Client: The target is a translational machinery protein from Betaproteobacteria: MSLNHAVIWIDHKEAHVIFLSADASEAEIIGSKSTHSHLHHKAGEVGSGRLALDSKYLHSVIQAVNESKEILVLGPGSAKLELIKHAHHHDSKVAANIVGVETIDHPTDKEILAYARKFFYKVDQML
The starting minibinder is: QSIRRQIRRQRRRIRRARRGPISEEALEEIHEAFLDIMDEFLEEVAAAGPPPGLSPGLQELLDMLLRAYYAFKRLRRRLAAQ

Predicted complex (target, then binder):
């Protein structure tokens, strides 16, 4: 399968990564709460303020798309901006391959895929 | 306010870059300016407190910022391909 195109929907909790080819797609979900270090921060306890995005979470998302040549980033809030900045500082190749960023609030994976196919069709027509 | 003005300044620089020659140094300056704007935006989000999402005003500003930044990135890709 060609992995030339990827779309990421990301918020502070999880990222949905969908890889596209002309006639196929694959999906992956990457969670932000899977590491032991986040549990350690909870030892100070209960309801204590906003968690900063973990660099391991952002790195995992960037690594998932490191072979994609065109990447679309979606999301409802500022997590997509944090991802873009992380890519710029830690993986300039991936940063260069992000070709669009759009705000979409909590779509289904099916909706993400449909949006991405429309977006990449439009981008490819501009070549 | 200040973020909006900074974004408009970079949009003007992008428009001029489409019409004439631009050095790699000037392109890097525009890129650095966008990164500074992103830092300032994230500070404003943090100061606004812990929301489930962004206020409508911050959302509009984020959309404006990202639209401008990716217009710049597309320009830069086009120039690199020449």
């Amino acid at each position: 399968m060609s992995l030339n195109h990827a779309v990421i929907w990301i918020d502070h909790k999880e990222a949905h990564v969908i890889f596209l080819s002309a006639d196929a797609s694959e999906a992956e979900i990457i969670g932000s709460k899977s590491t032991h270090s986040h549990l350690h921060h909870k030892a100070g306890e209960v309801g204590s303020g906003r968690l900063a995005l973990d660099s391991k979470y952002l790195h995992s998302v960037i690594q998932a798309v490191n072979e994609s040549k065109e990447i679309l980033v979606l999301g409802p809030g500022s997590a997509k901006l944090e991802l873009i900045k992380h890519a710029h500082h830690h993986d300039s190749k991936v940063a260069a391959n992000i070709v669009g960023v759009e705000t979409i609030d909590h779509p289904t994976d099916k909706e993400i895929l449909a949006y991405a196919r429309k977006f990449f069709y439009k981008v490819d027509q501009m070549l | 306010q200040s973020i909006r003005r900074q974004i408009r300044r970079q949009r003007r620089r992008i428009r001029r870059a489409r019409r004439g020659p631009i050095s790699e140094e000037a392109l890097e300056e525009i890129h650095e300016a966008f990164l500074d704007i992103m830092d300032e935006f994230l500070e404003e989000v943090a100061a606004a407190g812990p929301p489930p999402g962004l206020s409508p005003g911050l959302q509009e500003l984020l959309d404006m910022l990202l639209r401008a930044y990716y217009a710049f990135k597309r320009l830069r890709r086009r120039l690199a391909a020449q």

Consultant: Every structure and every effect on binding here is computed, not measured.

Client: Binder D39 forms a salt bridge with target K85, and binder D63 hydrogen-bonds to target T103. Tighter or looser binding after D39->Q and D63->N?

Consultant: Much looser, by prediction. Both amides hydrogen-bond to the same partners, but the salt bridge and some other contacts disappear. Losing one or both negative charges probably hurts.

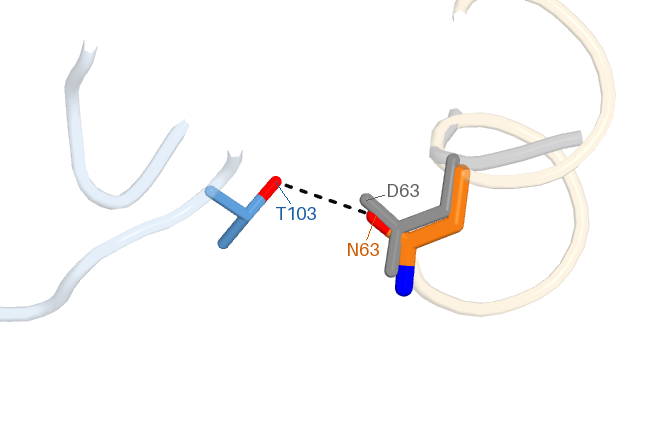
D63->N beside target T103, with the old side chain gray, the new one orange and target residues blue. Only one of the repeated predictions is pictured each time, with dashes for its possible hydrogen bonds; the text follows the consensus of the predictions, so the two can differ.

Client: Binder L42 rests against target L81, E82 and K85, while binder V45 grazes target S78. Do L42->W and V45->N help?

Consultant: No, predicted binding is worse. The tryptophan misses target L81, perhaps being too bulky, and the asparagine makes no lasting contact.

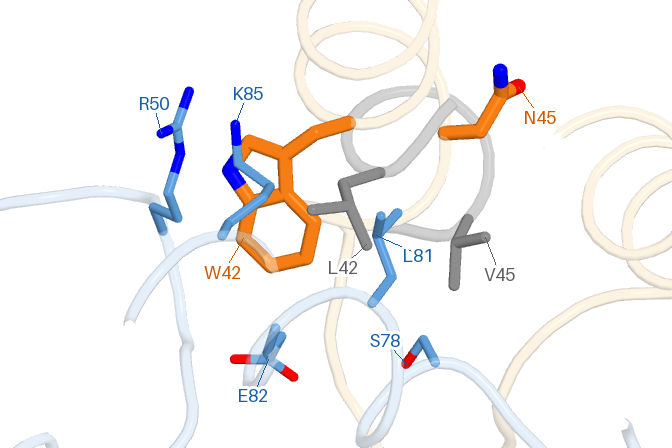
L42->W and V45->N with target S78, L81, E82 and K85.

Client: Binder L35 lies against target H88, and binder D63 bonds to target T103. Are L35->S and D63->T predicted to improve on the running best?

Consultant: No, a step backward. The binder sits differently, and both new residues only skim the target, suggesting that the replaced contacts help position it.

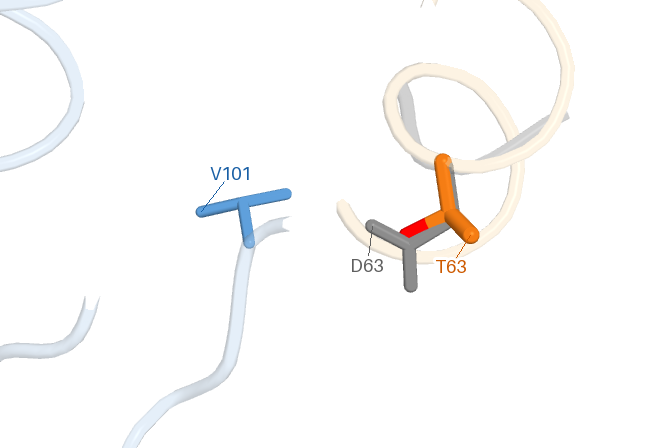
D63->T near target V101, with the old binder overlaid on the new pose.

Client: Binder L35 meets target H88, and binder M38 meets target L81 and K85. Does binding go down with L35->A and M38->F?

Consultant: Yes, sharply, in the prediction. Neither new residue holds a contact, the pose shifts, and the bridge to target K85 breaks. This face of binder helix 2 probably stops fitting.

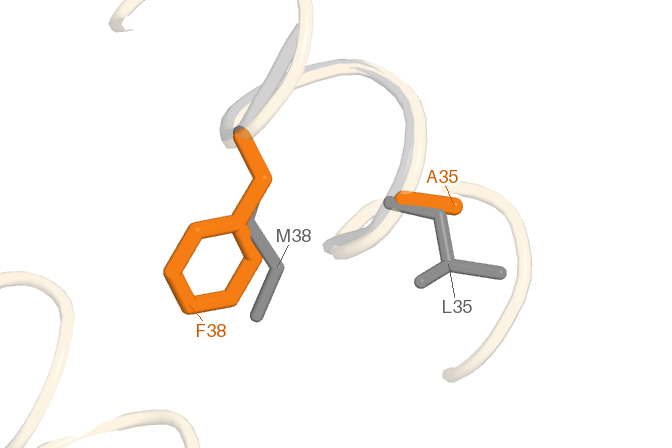
L35->A and M38->F, with the old binder overlaid on the new pose.

Client: Binder L42 covers target L81, E82 and K85, and binder Y69 brushes target I84. What happens with L42->R and Y69->Q?

Consultant: Predicted binding deteriorates greatly. No reliable arrangement of the complex emerges, so contacts cannot explain why.

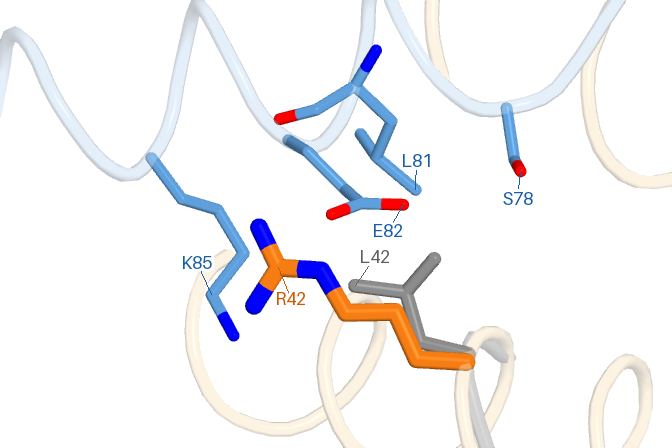
L42->R overlaid on the earlier pose, near target L81, E82 and K85.

Client: Binder M38 and L42 both touch target L81 and K85. Tighter or looser after M38->F and L42->Q?

Consultant: Far looser, as modelled. The phenylalanine makes no stable contact, and the glutamine hardly reaches target K85. Both rounds containing M38->F fare badly, which casts suspicion on it, though neither isolates it.

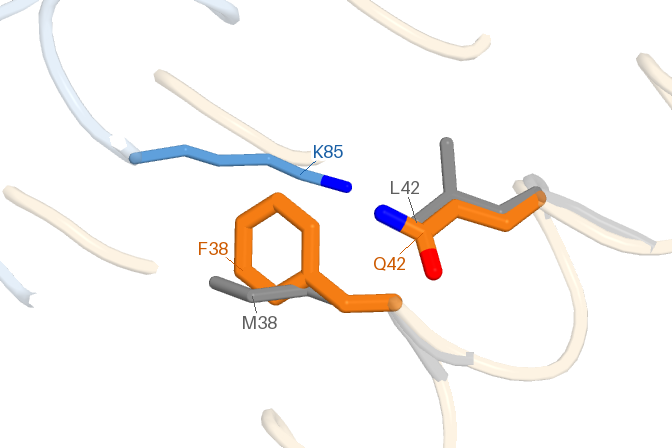
M38->F and L42->Q near target K85, with the old binder overlaid on the new pose.

Client: In helix 3, binder L66 contacts target K80 and V101, and binder R77 pairs with target E70. Do L66->F and R77->L strengthen binding?

Consultant: No, it is predicted to weaken. The ring adds target L81 and I84, but the leucine loses the salt bridge, which may outweigh the extra packing.

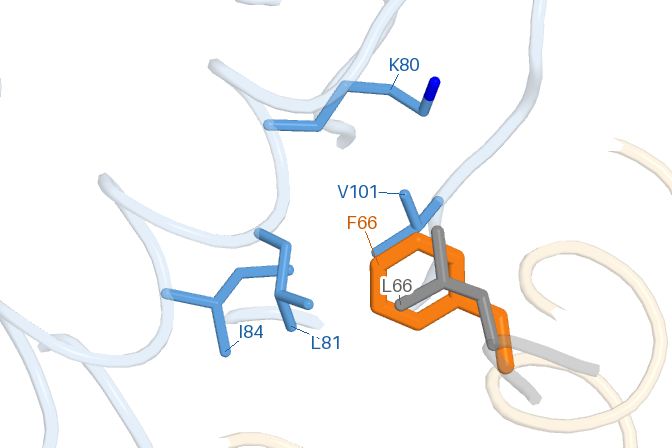
L66->F among target K80, L81, I84 and V101.

Client: Binder Y70 spans target I84 and I98 through V101, and binder K73 hydrogen-bonds to target A95's backbone. Are Y70->I and K73->V an improvement?

Consultant: Yes, a predicted improvement, and both enter the running best. The isoleucine keeps target I98 through V101, while the valine skims target A96 and I98. Binder Y69 now packs against target I84, binder L65 reaches target L81, and binder H31 hydrogen-bonds to target H88. Smaller side chains may let the helices settle closer.

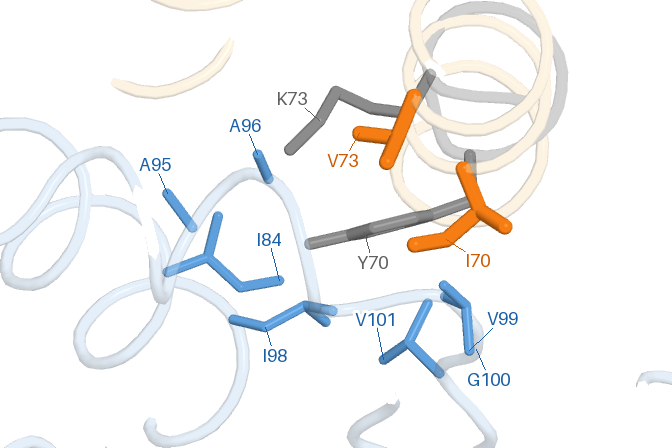
Y70->I and K73->V with target I84, A95, A96 and I98 through V101.

Client: Binder Y69 now touches target I84 and bonds to target H88, while binder I70 covers target I98 through V101. Does binding fall with Y69->W and I70->V?

Consultant: Yes, predicted binding falls. The tryptophan keeps the tyrosine's contacts and adds target I98, but the valine reaches only target G100 and V101. It may be too short.

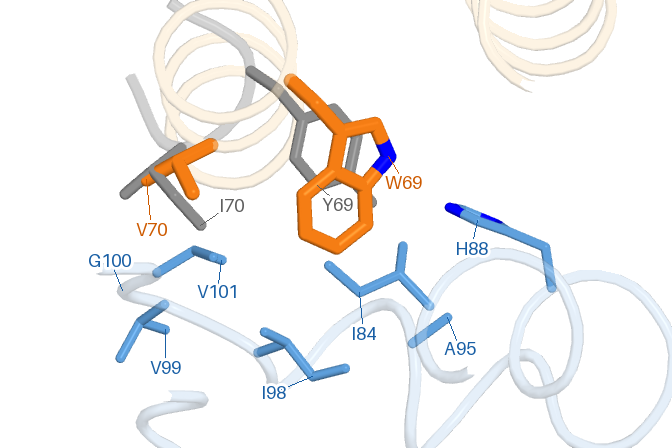
Y69->W and I70->V with target I84, H88 and I98 through V101.

Client: Binder Q59 hydrogen-bonds to target T103, and binder V73 grazes target A96 and I98. What do Q59->H and V73->L do?

Consultant: Binding is expected to stay level, so neither is kept. In a shifted pose, the leucine meets target V99 and G100, and binder R76 bonds to the target backbone, but both bonds to target T103 vanish. Gains and losses plausibly cancel.

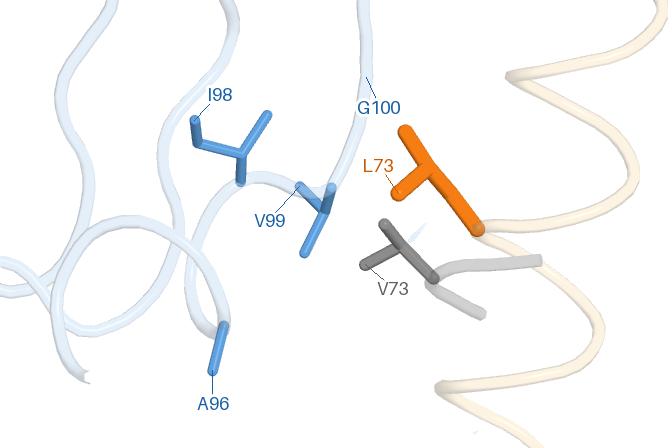
V73->L near target A96, I98, V99 and G100.

Client: Binder H31 bonds to target H88, and binder F41 leans on target L81. Tighter or looser with H31->A and F41->H?

Consultant: Much looser, by prediction. The alanine scarcely reaches target H88, the new histidine leaves target L81, and the binder shifts. Fresh polar contacts elsewhere apparently cannot replace the lost packing.

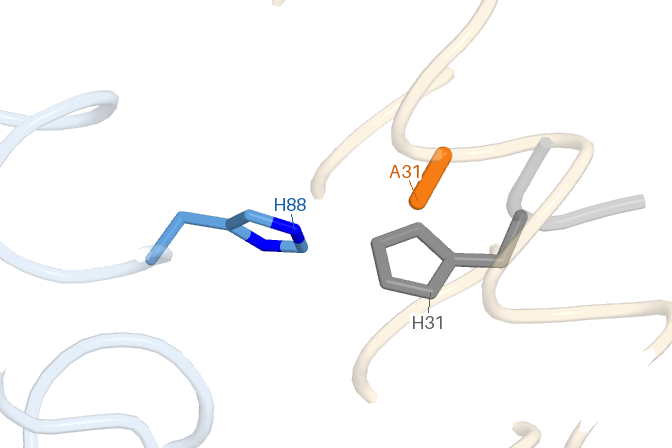
H31->A beside target H88.

Client: Binder Y69 engages target I84 and H88, and binder R77 engages target E70, A96, N97 and V99. Do Y69->T and R77->Y help?

Consultant: No, computed binding is far worse. The threonine only brushes those partners, and the new tyrosine holds none. Shorter reach at 69 and the lost polar network at 77 could both contribute.

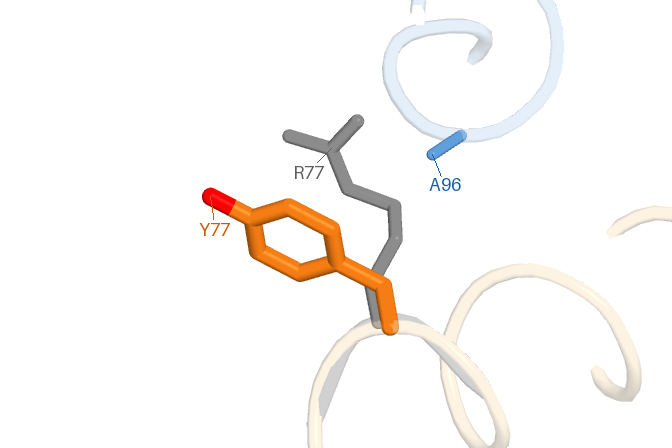
R77->Y near target A96, with the old binder overlaid on the new pose.

Client: Binder F41 sits on target L81, and binder I70 on target I98 through V101. Would F41->E with I70->L beat the running best?

Consultant: No, it is a large predicted step backward. The glutamate still touches target L81, putting charge against a nonpolar side chain, and the leucine retains only target G100. Either that charge or the altered branching could be responsible.

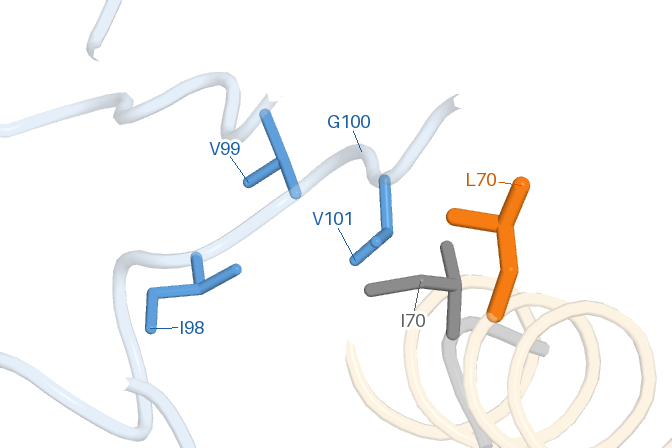
I70->L against target I98 through V101.

Client: Binder Q59 bonds to target T103, and binder R74 to target V99's backbone. Does binding drop after Q59->K and R74->Q?

Consultant: Yes, it is expected to drop. The glutamine preserves the backbone bond, but the lysine merely grazes target P76, and binder L66 leaves target K80. The missing bond to target T103 may contribute.

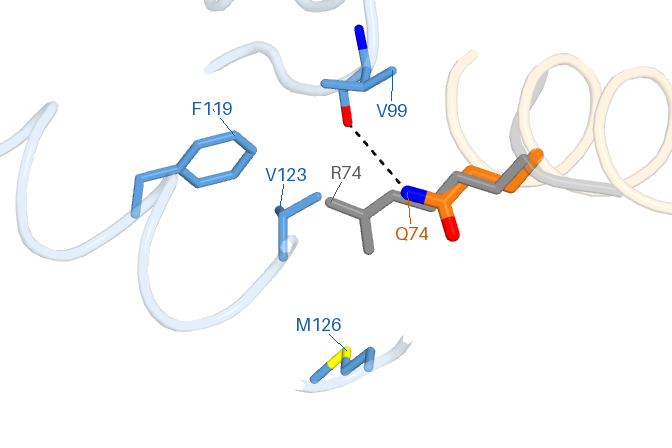
R74->Q with target V99, F119, V123 and M126.

Client: Binder L35 contacts target H88, and binder L42 contacts target L81, E82 and K85. What happens with L35->M and L42->Q?

Consultant: Predicted binding improves, and both join the running best. The methionine keeps target H88, while the glutamine lies against target L81 and hydrogen-bonds to target K85, plausibly suiting this partly polar spot. Binder R67 also gains a salt bridge to target E102. The earlier setback with L42->Q therefore probably reflects its partner mutation or the older background.

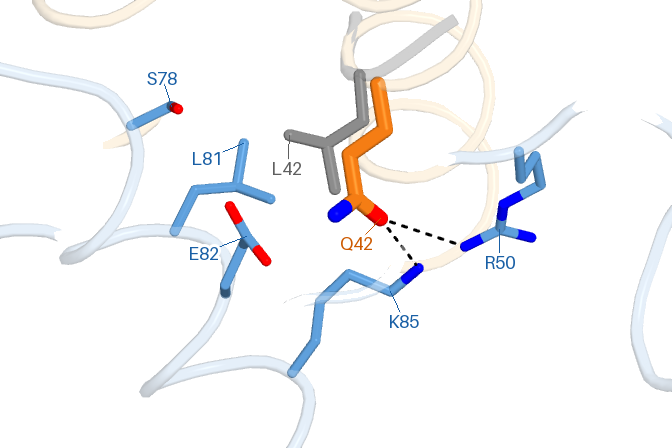
L42->Q among target S78, L81, E82 and K85.

Client: Binder R8, in helix 1, and P52, in a loop, have no lasting target contacts. Tighter or looser after R8->E and P52->D?

Consultant: Neither, really, in the prediction, and the running best stays. Both positions remain off the interface, which likely explains it.

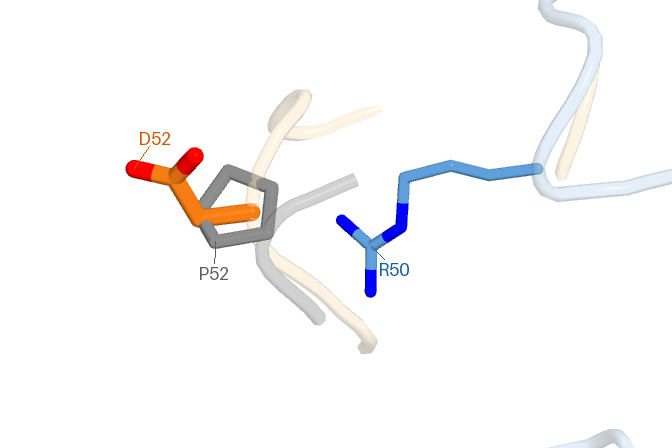
P52->D with target R50.

Client: Binder Q59 bonds to target T103, and binder R77 holds target K69, E70, A96, N97 and V99. Do Q59->L and R77->D improve binding?

Consultant: No, modelled binding is much worse. The leucine touches target T103 without a hydrogen bond, and the aspartate just brushes target A96. It is probably too short for arginine's network and may repel target E70.

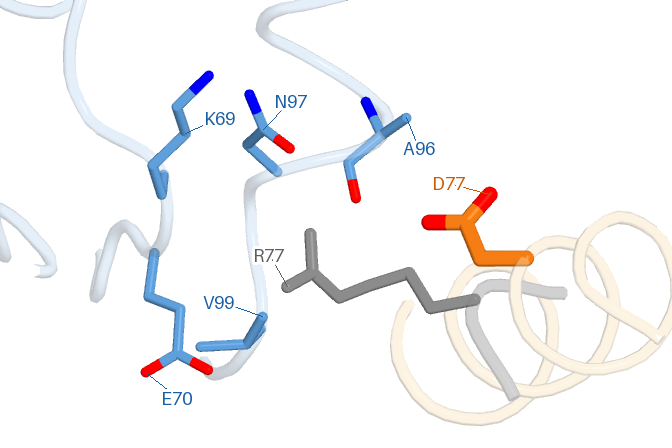
R77->D with target K69, E70, A96, N97 and V99.

Client: Binder Q42 meets target L81 and K85, and binder I70 covers target I98 through V101. Are Q42->L and I70->F an advance?

Consultant: No, they are a large predicted setback. The leucine touches target L81 and E82 but loses the bond to target K85. The ring adds target I84, while binder H31, M38 and L66 each lose an interaction, so its bulk may displace neighbours.

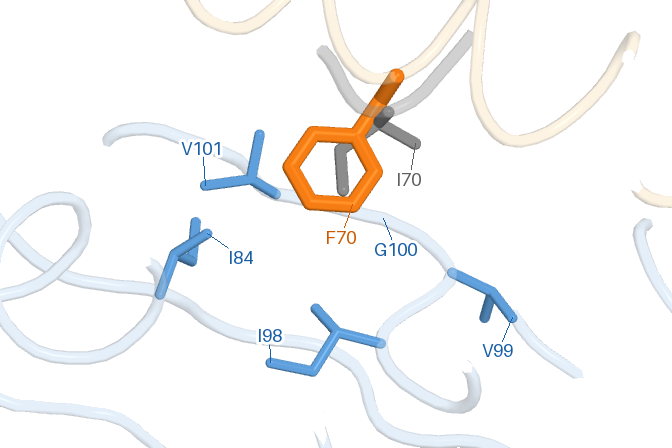
I70->F against target I84 and I98 through V101.

Client: Which design is best overall?

Consultant: The one carrying L35->M, L42->Q, Y70->I and K73->V. It is predicted to bind far better than the start, with a confidently modelled interface: QSIRRQIRRQRRRIRRARRGPISEEALEEIHEAFMDIMDEFQEEVAAAGPPPGLSPGLQELLDMLLRAYIAFVRLRRRLAAQ

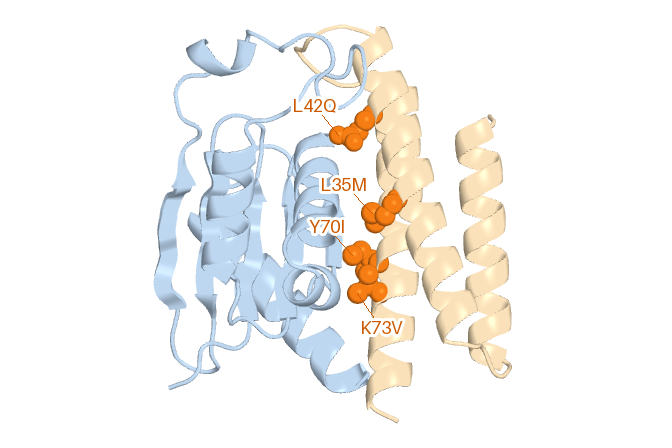
The final complex, with the target pale blue, the binder pale orange and the mutated side chains as orange spheres.

Client: What does this target want from a binder?

Consultant: The predictions favor a snug nonpolar core with polar edges, though paired mutations leave individual contributions uncertain. Binder M38, F41, L62 and L66 surround target L81, while binder H31 and M35 meet target H88, and binder Y69 covers target I84. Against target A96 through V101, the favored pair is compact and branched: isoleucine at binder 70 and valine at 73.

Around that core, they favor an acid at binder 39 and glutamine at 42 for target K85, hydrogen bonders at binder 59 and 63 for target T103, and arginine at binder 77 for target E70 and the nearby backbone.

On the binder, they argue against phenylalanine at 38, polar residues at 41, tryptophan or arginine at 42, small residues at 35, giving up R77, and exchanging I70 for valine, leucine or an aromatic ring.